# Nanobody substitutions against archaeal RNase P component 4

The target, RNase P component 4 from Archaea: MGIPRRLRKKKAHQRKQRAIAAQSRLGTILAQPQLFEDILIKSVSRDIWRLSTRHQLGLPSEIKHWICRHCNTLIRPGVSARIRIRNGIRIITCECGKVRRFPLSRLNK

The starting binder, a nanobody of 114 residues: QVQLVETGGGLVQPGGSLRLSCTASGFTLSSFIATWYRQAPGKQRELVAVIGYFYDEPNYTDSVRGRFTISRDNTKNMVYLQMNSLKPEDTAVYYCNVLGSESWGQGTQVTVSS

This is the structural model for those sequences.
């Protein structure tokens, strides 16, 4: 019935370690989204976001600005998002309608 | 050591149903995104269904949406594909896999013919 406190902590640590490994695997997929079907990329993008929030992991730095915070879809210029540059500001509009703005002097890719 | 084994295929008439099963051994299936693919003779393998790490909101290719349902049972370390309203164009070898694996099992044959 009740699980000992020490065993509960061990299971929680193991779950977090599995989530870290899963997030790493998902990150490698999202680095090359053109190699995979669109519905698969949408599932991967949603799952990496949920792993980050569920387990308090943070998103990998390479992709954290490229996941839409409203719909959790990978931002893909010309596929799922539109990019414009206006007055030194990069303006990214996700297909869900959300807009993010980045000064070009800050974005050193 | 690490294996995915597909079962449940067979011969069925149009309009019929089959339930495919995928059993994982040597690893915990719930740690991965699971997929079903299929390959008809002379065609490339194509994605059919995806169920994510968190199991909610599975996704499907348009040709099977509304007819097929992917699900998983993490207590049995299994993934399923319920196929309803089967059509002759669903005839193929069906494979399960996990995202990121290039290793494929033998698959299970589904044949839909009148």
């Amino acid at each position: 019935m009740g699980i000992p406190r020490r065993l509960r902590k061990k299971k929680a640590h193991q779950r977090k370690q599995r989530a870290i490994a899963a997030q790493s695997r998902l990150g490698t997929i999202l680095a090359q989204p053109q190699l995979f079907e669109d519905i698969l990329i949408k599932s991967v993008s949603r799952d990496i976001w949920r792993l980050s929030t569920r387990h308090q992991l943070g998103l990998p730095s390479e992709i954290k600005h490229w996941i839409c915070r409203h719909c959790n879809t990978l931002i893909r210029p010309g596929v799922s998002a539109r990019i414009r540059i206006r007055n030194g500001i990069r303006i990214i509009t996700c297909e869900c309608g959300k807009v993010r703005r980045f000064p070009l002097s800050r974005l050193n890719k | 050591q690490v294996q995915l084994v597909e079962t449940g295929g067979g011969l069925v008439q149009p309009g019929g149903s089959l339930r495919l099963s995928c059993t994982a051994s040597g690893f915990t299936l719930s740690s991965f995104i699971a997929t079903w693919y299929r390959q008809a003779p002379g065609k490339q393998r194509e994605l059919v269904a995806v169920i994510g790490y968190f199991y909610d909101e599975p996704n499907y290719t348009d040709s099977v949406r509304g007819r097929f349902t992917i699900s998983r049972d993490n207590t049995k370390n299994m993934v399923y594909l319920q196929m309803n309203s089967l059509k002759p164009e669903d005839t193929a070898v069906y494979y399960c896999n996990v995202l990121g694996s290039e290793s494929w099992g033998q698959g299970t044959q589904v044949t839909v013919s009148s």

The site is mostly helical. It combines the target's hydrophobic Leu26, Ile29, Ile39, Leu40, Val44 and Leu51 with its charged Arg25, Arg46, Asp47 and Arg50. The binder meets it with its three loops, CDR1, CDR2 and CDR3, and with framework residue Leu47. Numbering is sequential along each chain and follows no antibody scheme.

All structures and binding effects here are predicted by computation, not measured in a laboratory. Each variant is made from the running best, initially the starting binder, and compared with it.

1. What does Thr35Asn/Gly52His/Glu57Pro do to the complex? It is predicted to destabilize it greatly, and the starting binder stays. No reliable binding geometry emerges, so any explanation is an inference. In CDR2, Gly52 lies close to the target's Asp47, where histidine may not fit, and proline could distort the backbone through which Glu57 hydrogen-bonds to the target's Arg46. Thr35 only grazed the target's Leu40.

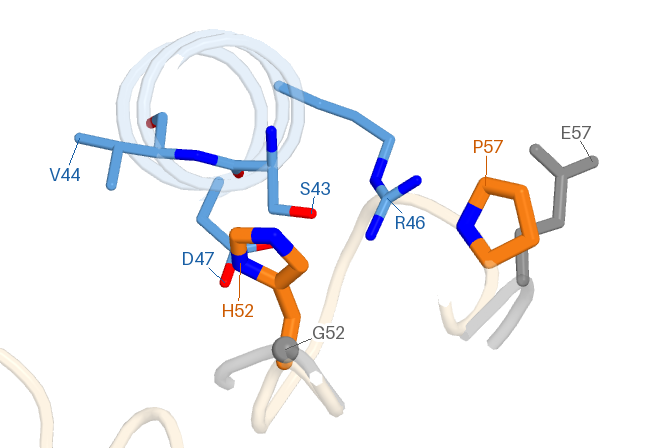
Glu57Pro and Gly52His are laid onto the earlier design's pose near the target's Ser43, Arg46 and Asp47, with old side chains gray, new ones orange and target residues blue. The close-ups each come from a single predicted structure, whose polar contacts are dashed; some don't hold up in repeat predictions, and the text doesn't count them.

2. How does Phe32Tyr/Tyr53Ser/Tyr55Asp fare? It is predicted to stabilize the complex and becomes the running best. Ser53 gives up tyrosine's packing against the target's Ala22, Asp47 and Leu51, but keeps the backbone hydrogen bond to Asp47 and adds a side-chain one. Where Tyr55 had no lasting contact, Asp55 forms a salt bridge with the target's Arg50, though it also approaches the like-charged Asp47. Tyr32 rests on the target's Arg25 as phenylalanine did. The new polar pairings plausibly explain the gain.

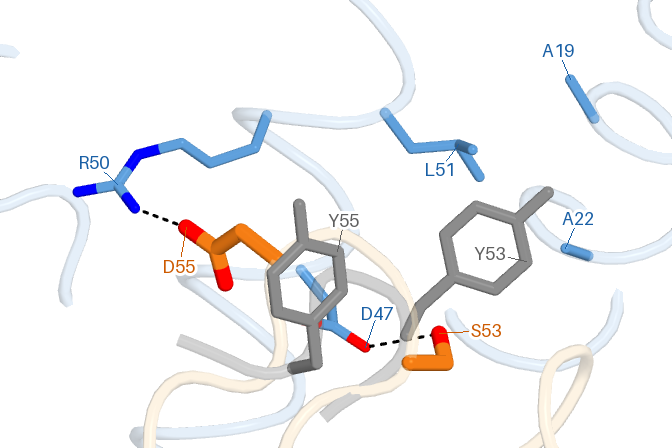
Tyr53Ser and Tyr55Asp are shown with the target's Asp47, Arg50 and Leu51.

3. What follows from Gly52Arg/Ser53His/Asn59Ser? The complex is predicted to be destabilized, and variant 2 is kept. Arg52 lies against the target's Ser43, Arg46 and Asp47, placing positive charge near its Arg46 and Arg50. His53 keeps only the backbone bond to the target's Asp47. Ser59 gains a hydrogen bond to the target's Ser43, while the binder's Val50 loses contact with that residue. Repulsion and the lost serine bond may outweigh the additions.

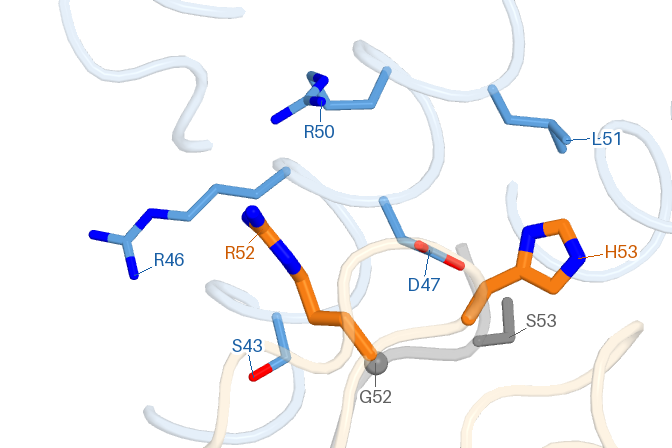
Gly52Arg and Ser53His appear beside the target's Ser43, Arg46, Asp47 and Arg50.

4. What is the effect of Tyr32Pro/Ile51Pro/Gly52Leu? A large destabilization is predicted, so variant 2 remains the running best. The binder cannot be placed with confidence. Proline removes the ring that rested on the target's Arg25, and both new prolines could strain their loops. Leucine may also crowd the space Gly52 leaves beside the target's Ser43 and Asp47.

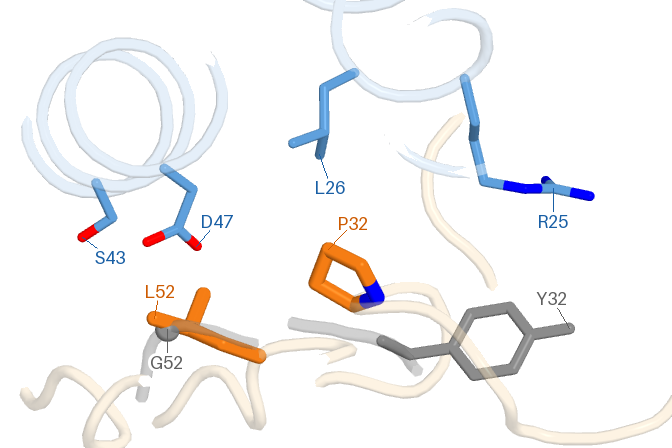
Gly52Leu and Tyr32Pro are drawn with the target's Arg25, Leu26, Ser43 and Asp47.

5. How does the complex respond to Ser31Asp/Phe54Ile/Gly100Pro? This variant is predicted to stabilize it, and all three substitutions carry forward. Asp31 in CDR1 keeps the backbone bond to the target's Arg25 and adds a salt bridge to its Arg18. Ile54 still covers the target's Arg50 and Leu51, trading contact with Arg54 for Asp47. In CDR3, Pro100 sits against the target's Arg25 and Ile29, where glycine made no stable contact, and may also stiffen the loop. Their separate contributions are unknown.

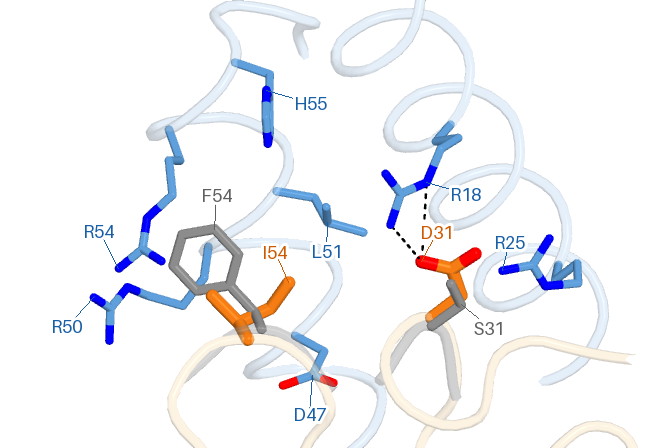
Phe54Ile and Ser31Asp are shown with the target's Arg18, Arg25, Arg50 and Leu51.

6. What happens with Asp31Asn/Ile54Val/Glu57Gln? Predicted stability is essentially unchanged, and variant 5 stays. Asn31 loses the salt bridge to the target's Arg18 but holds the backbone bond to Arg25. Val54 retains isoleucine's contacts and adds packing and a backbone bond to the target's Arg54, while Gln57 lies against the target's Arg46 as glutamate did. Either the changes offset one another or the Arg18 bridge contributes little.

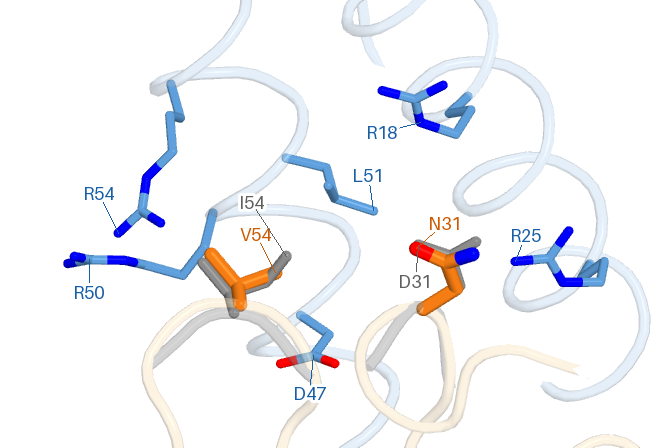
Ile54Val and Asp31Asn appear with the target's Arg18, Arg25, Leu51 and Arg54.

7. Where does Asp31Thr/Gly52Tyr/Ser53Asp lead? It is predicted to destabilize the complex severely, leaving variant 5 in place. No dependable model of the contacts results. Threonine lacks the charge that paired with the target's Arg18, and Asp53 would face the target's acidic Asp47. Crowding by Tyr52 is a strong suspect, since each variant so far with a larger residue there has lost ground.

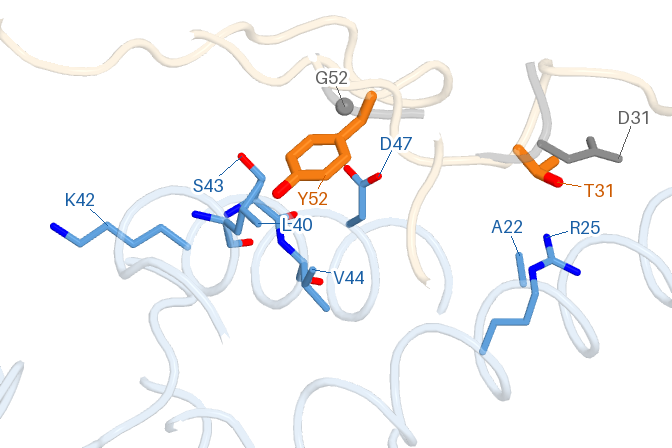
Gly52Tyr and Asp31Thr are laid onto the earlier design's pose near the target's Arg25, Ser43, Val44 and Asp47.

8. What comes of Ile33Leu/Ser53Asp/Asp55Met? The predicted stability stays about level, and variant 5 is retained. Leu33 adds the target's Leu26 to isoleucine's contacts with Ser43, Val44 and Asp47. Asp53 replaces serine's side-chain bond with a like-charge approach to the target's Asp47. Met55 loses salt bridges to the target's Arg46 and Arg50, but the binder's Glu57 picks up Arg50, which may compensate. Asp53 is tolerated here, so it is unlikely to explain variant 7 alone.

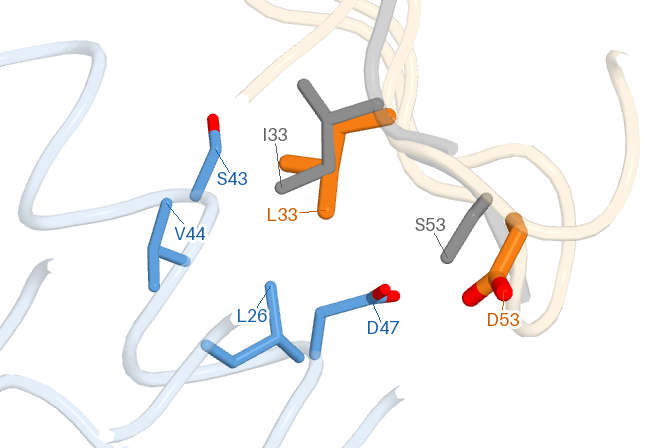
Ile33Leu and Ser53Asp are drawn beside the target's Leu26, Ser43, Val44 and Asp47.

9. How does Val50Arg/Asn59Asp/Pro100Asp compare? It is predicted to destabilize the complex, so variant 5 stands. Arg50 of the binder forms a salt bridge with the target's Asp47, and Asp59 hydrogen-bonds to the target's Ser43, but both positions lose the target's Ile39. Asp100 touches the target's Phe36 instead of Arg25 and Ile29, and the binder's Ile33 loses the target's Val44 and Asp47. The new polar contacts apparently do not repay the lost packing.

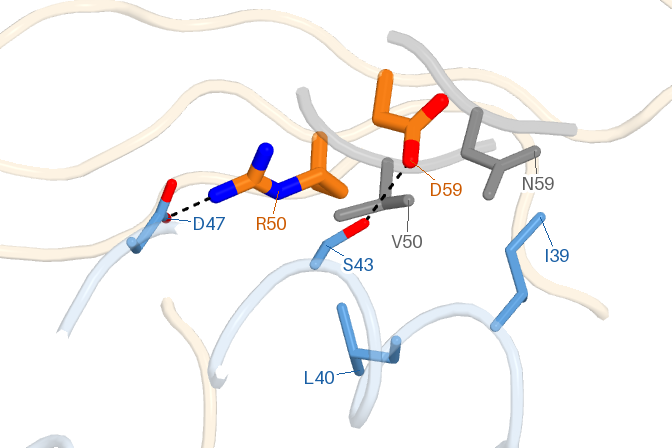
Val50Arg and Asn59Asp are shown with the target's Ile39, Leu40, Ser43 and Asp47.

10. What does Ser53Arg/Glu57Asp/Leu99Phe change? Destabilization is predicted, and variant 5 continues as the running best. Phe99 adds the target's Val44 to leucine's contacts with Ile29, Phe36 and Leu40. Asp57 bridges to the target's Arg46 and Arg50, although the binder's Asp55 loses its own bridge to Arg46. Arg53 leans on the target's Asp47 and Leu51 but loses serine's hydrogen bonds, a plausible cost despite the gains elsewhere.

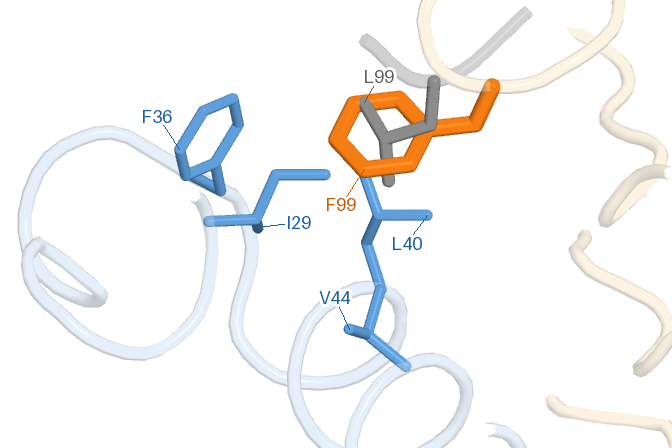
Leu99Phe appears among the target's Ile29, Phe36, Leu40 and Val44.

11. What results from Ile33Val/Ile54Lys/Leu99Gln? The variant is predicted to destabilize the complex greatly and does not replace variant 5. Its placement on the target is uncertain. Valine shortens a side chain that reached the target's Val44, lysine brings positive charge toward the target's Arg50, and glutamine puts a polar group against its Ile29, Phe36 and Leu40. Any of these could weaken a hydrophobic contact.

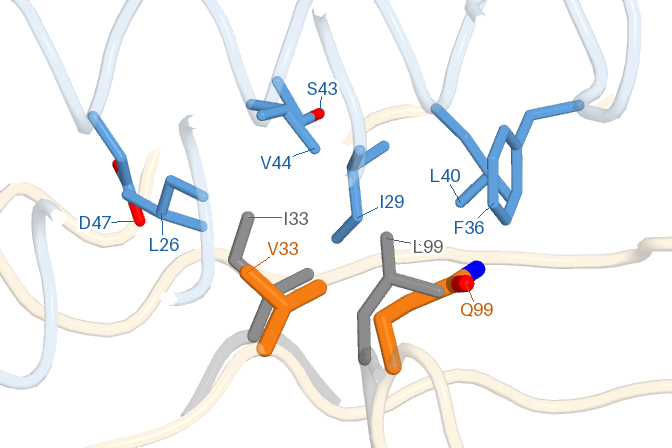
Leu99Gln and Ile33Val are laid onto the earlier design's pose near the target's Ile29, Phe36, Leu40 and Val44.

12. How does Ile33Leu/Ala34Met/Pro58Ala turn out? It is predicted to stabilize the complex and becomes the running best. Leu33 again reaches the target's Leu26, keeping Val44 and Asp47 but dropping Ser43. Neither Met34 nor Ala58 contacts the target consistently, so they may act through loop shape. Elsewhere, the binder's Ile54 gains a backbone bond to the target's Asp47, and Glu57 bridges to the target's Arg50, while Asp55 loses its bridge to the target's Arg46. Leu33 also appeared in the neutral variant 8, so it cannot simply take the credit.

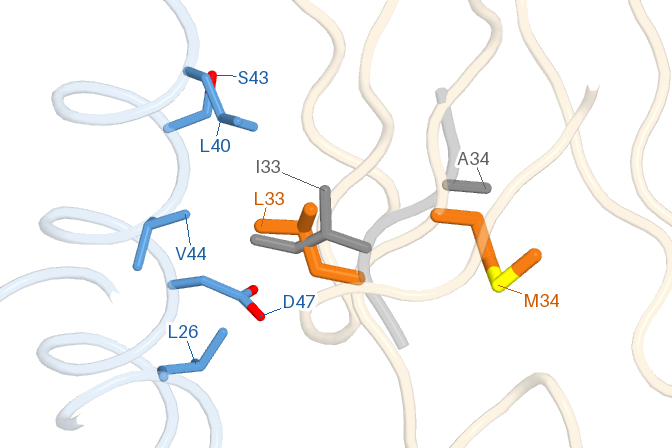
Ile33Leu and Ala34Met are drawn with the target's Leu26, Leu40, Val44 and Asp47.

13. What effect does Ile54Glu/Ala58Pro/Pro100Gly have? It is predicted to destabilize the complex sharply, and variant 12 stays. Glu54 forms a salt bridge with the target's Arg54 but no longer covers its Arg50. Gly100 gives up proline's contacts with the target's Arg25 and Ile29, and the binder's Leu33 loses the target's Leu26. Position 58 stays out of contact. Lost packing in all three loops probably outweighs the new bridge.

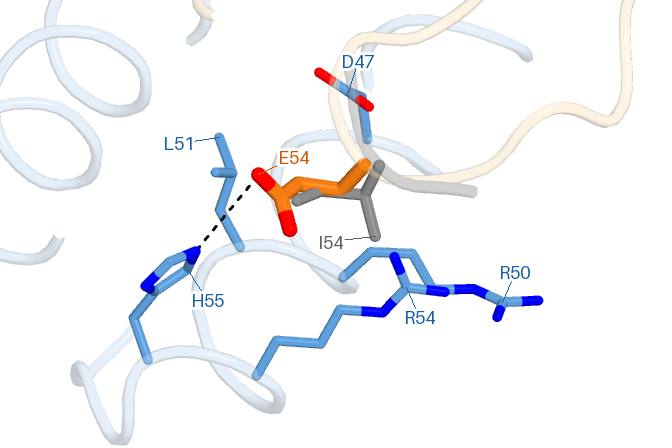
Ile54Glu is shown with the target's Asp47, Arg50, Leu51 and Arg54.

14. What does the complex make of Ser53Asn/Ile54Thr/Leu99Gly? A large destabilization is predicted, so variant 12 is kept. Gly99 has no side chain to meet the target's Ile29 and Leu40. Asn53 retains only the backbone bond to the target's Asp47, though Thr54 hydrogen-bonds to that residue. The binder shifts, losing its Asp31 backbone bond to the target's Arg25 and its Asp55 bridge to the target's Arg54. This suggests that Leu99 helps anchor the binder.

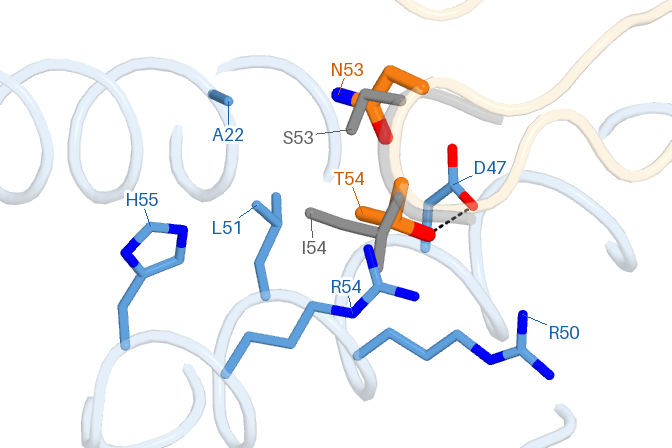
Ile54Thr and Ser53Asn appear beside the target's Asp47, Arg50, Leu51 and Arg54.

15. What happens under Asp31Asn/Tyr32Gln/Ser53Asn? The complex is predicted to be destabilized, and variant 12 remains. Asn31 only brushes the target, losing the bridge to its Arg18 and the backbone bond to its Arg25. Gln32 replaces ring packing on that Arg25 with a hydrogen bond. Asn53 keeps serine's bonds to the target's Asp47 this time. Because Asn31 was tolerated in variant 6, losing the neighboring aromatic ring may be what loosens CDR1.

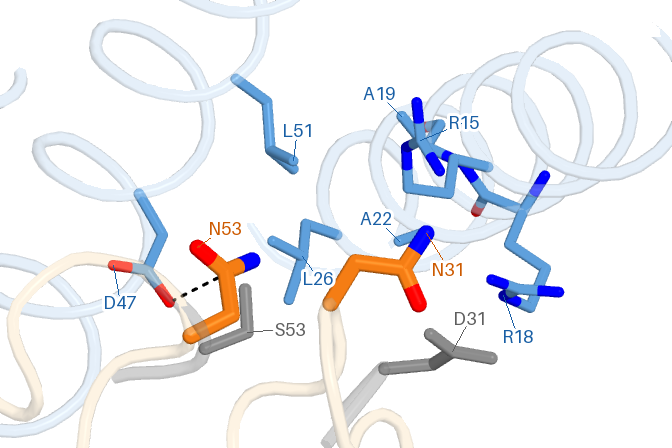
Asp31Asn and Ser53Asn are drawn with the target's Arg18, Ala22, Asp47 and Leu51.

16. How does Ile54Glu/Pro100Gly/Ser101Asp perform? It is predicted to destabilize the complex, leaving variant 12 ahead. Glu54 bridges to the target's Arg54 and still covers its Arg50 and Leu51, but the binder's Asp55 and Glu57 lose their respective bridges to the target's Arg54 and Arg50. Gly100 again forfeits the target's Arg25 and Ile29, and Asp101 makes no lasting contact. The penalty is smaller than in variant 13, which might reflect keeping Ala58, although position 101 also differs.

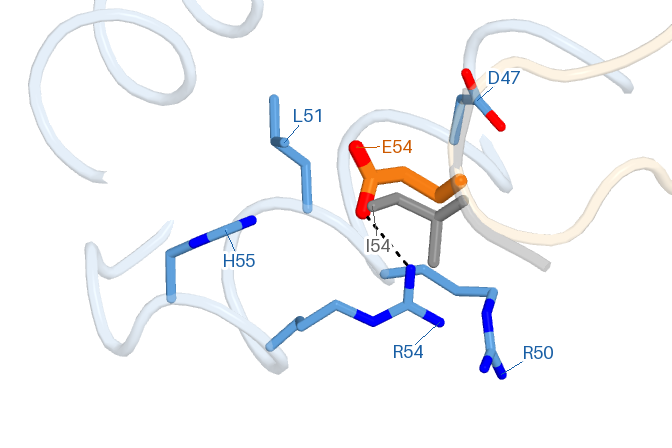
Ile54Glu is shown among the target's Asp47, Arg50, Leu51, Arg54 and His55.

The best design overall is variant 12: QVQLVETGGGLVQPGGSLRLSCTASGFTLSDYLMTWYRQAPGKQRELVAVIGSIDDEANYTDSVRGRFTISRDNTKNMVYLQMNSLKPEDTAVYYCNVLPSESWGQGTQVTVSS

It carries Ser31Asp/Phe32Tyr/Ile33Leu/Ala34Met/Tyr53Ser/Phe54Ile/Tyr55Asp/Pro58Ala/Gly100Pro. Together these are predicted to stabilize the complex greatly relative to the start, and the interface is modelled with confidence.

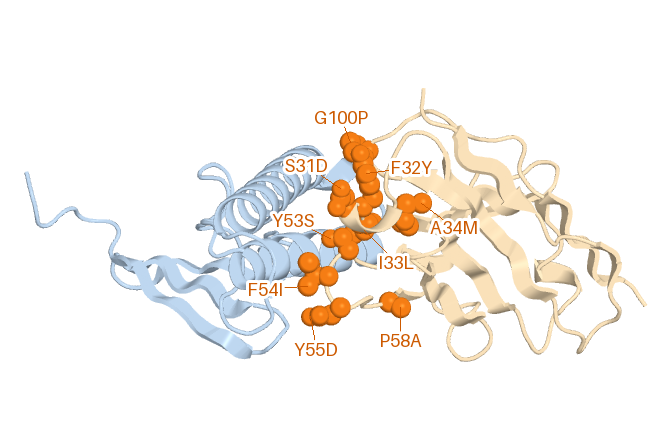
The whole final complex shows the target in pale blue and the binder in pale orange, with side chains that differ from the start as orange spheres.

What does this target want from a binder? With the caveat that no substitution was tested alone, the predictions favor a hydrophobic center. The binder's Leu33 meets the target's Leu26 and Val44, while its Leu47, Val50 and Leu99 share the target's Leu40. Pro100 covers the target's Arg25 and Ile29, and an aromatic ring at binder position 32 rests on the same arginine.

In CDR2, they favor glycine at 52, a small hydrogen-bonding serine at 53 facing the target's Asp47, and isoleucine or valine at 54 over the target's Arg50 and Leu51. Acidic residues at binder positions 31, 55 and 57 suit the target's surrounding arginines, though individual salt bridges appear replaceable.

The predictions argue against enlarging the binder's Gly52, putting charge at its positions 50 or 54, replacing Leu99 or Pro100, and adding prolines at 32, 51 or 57. Above all, they disfavor gaining a salt bridge at the expense of hydrophobic packing.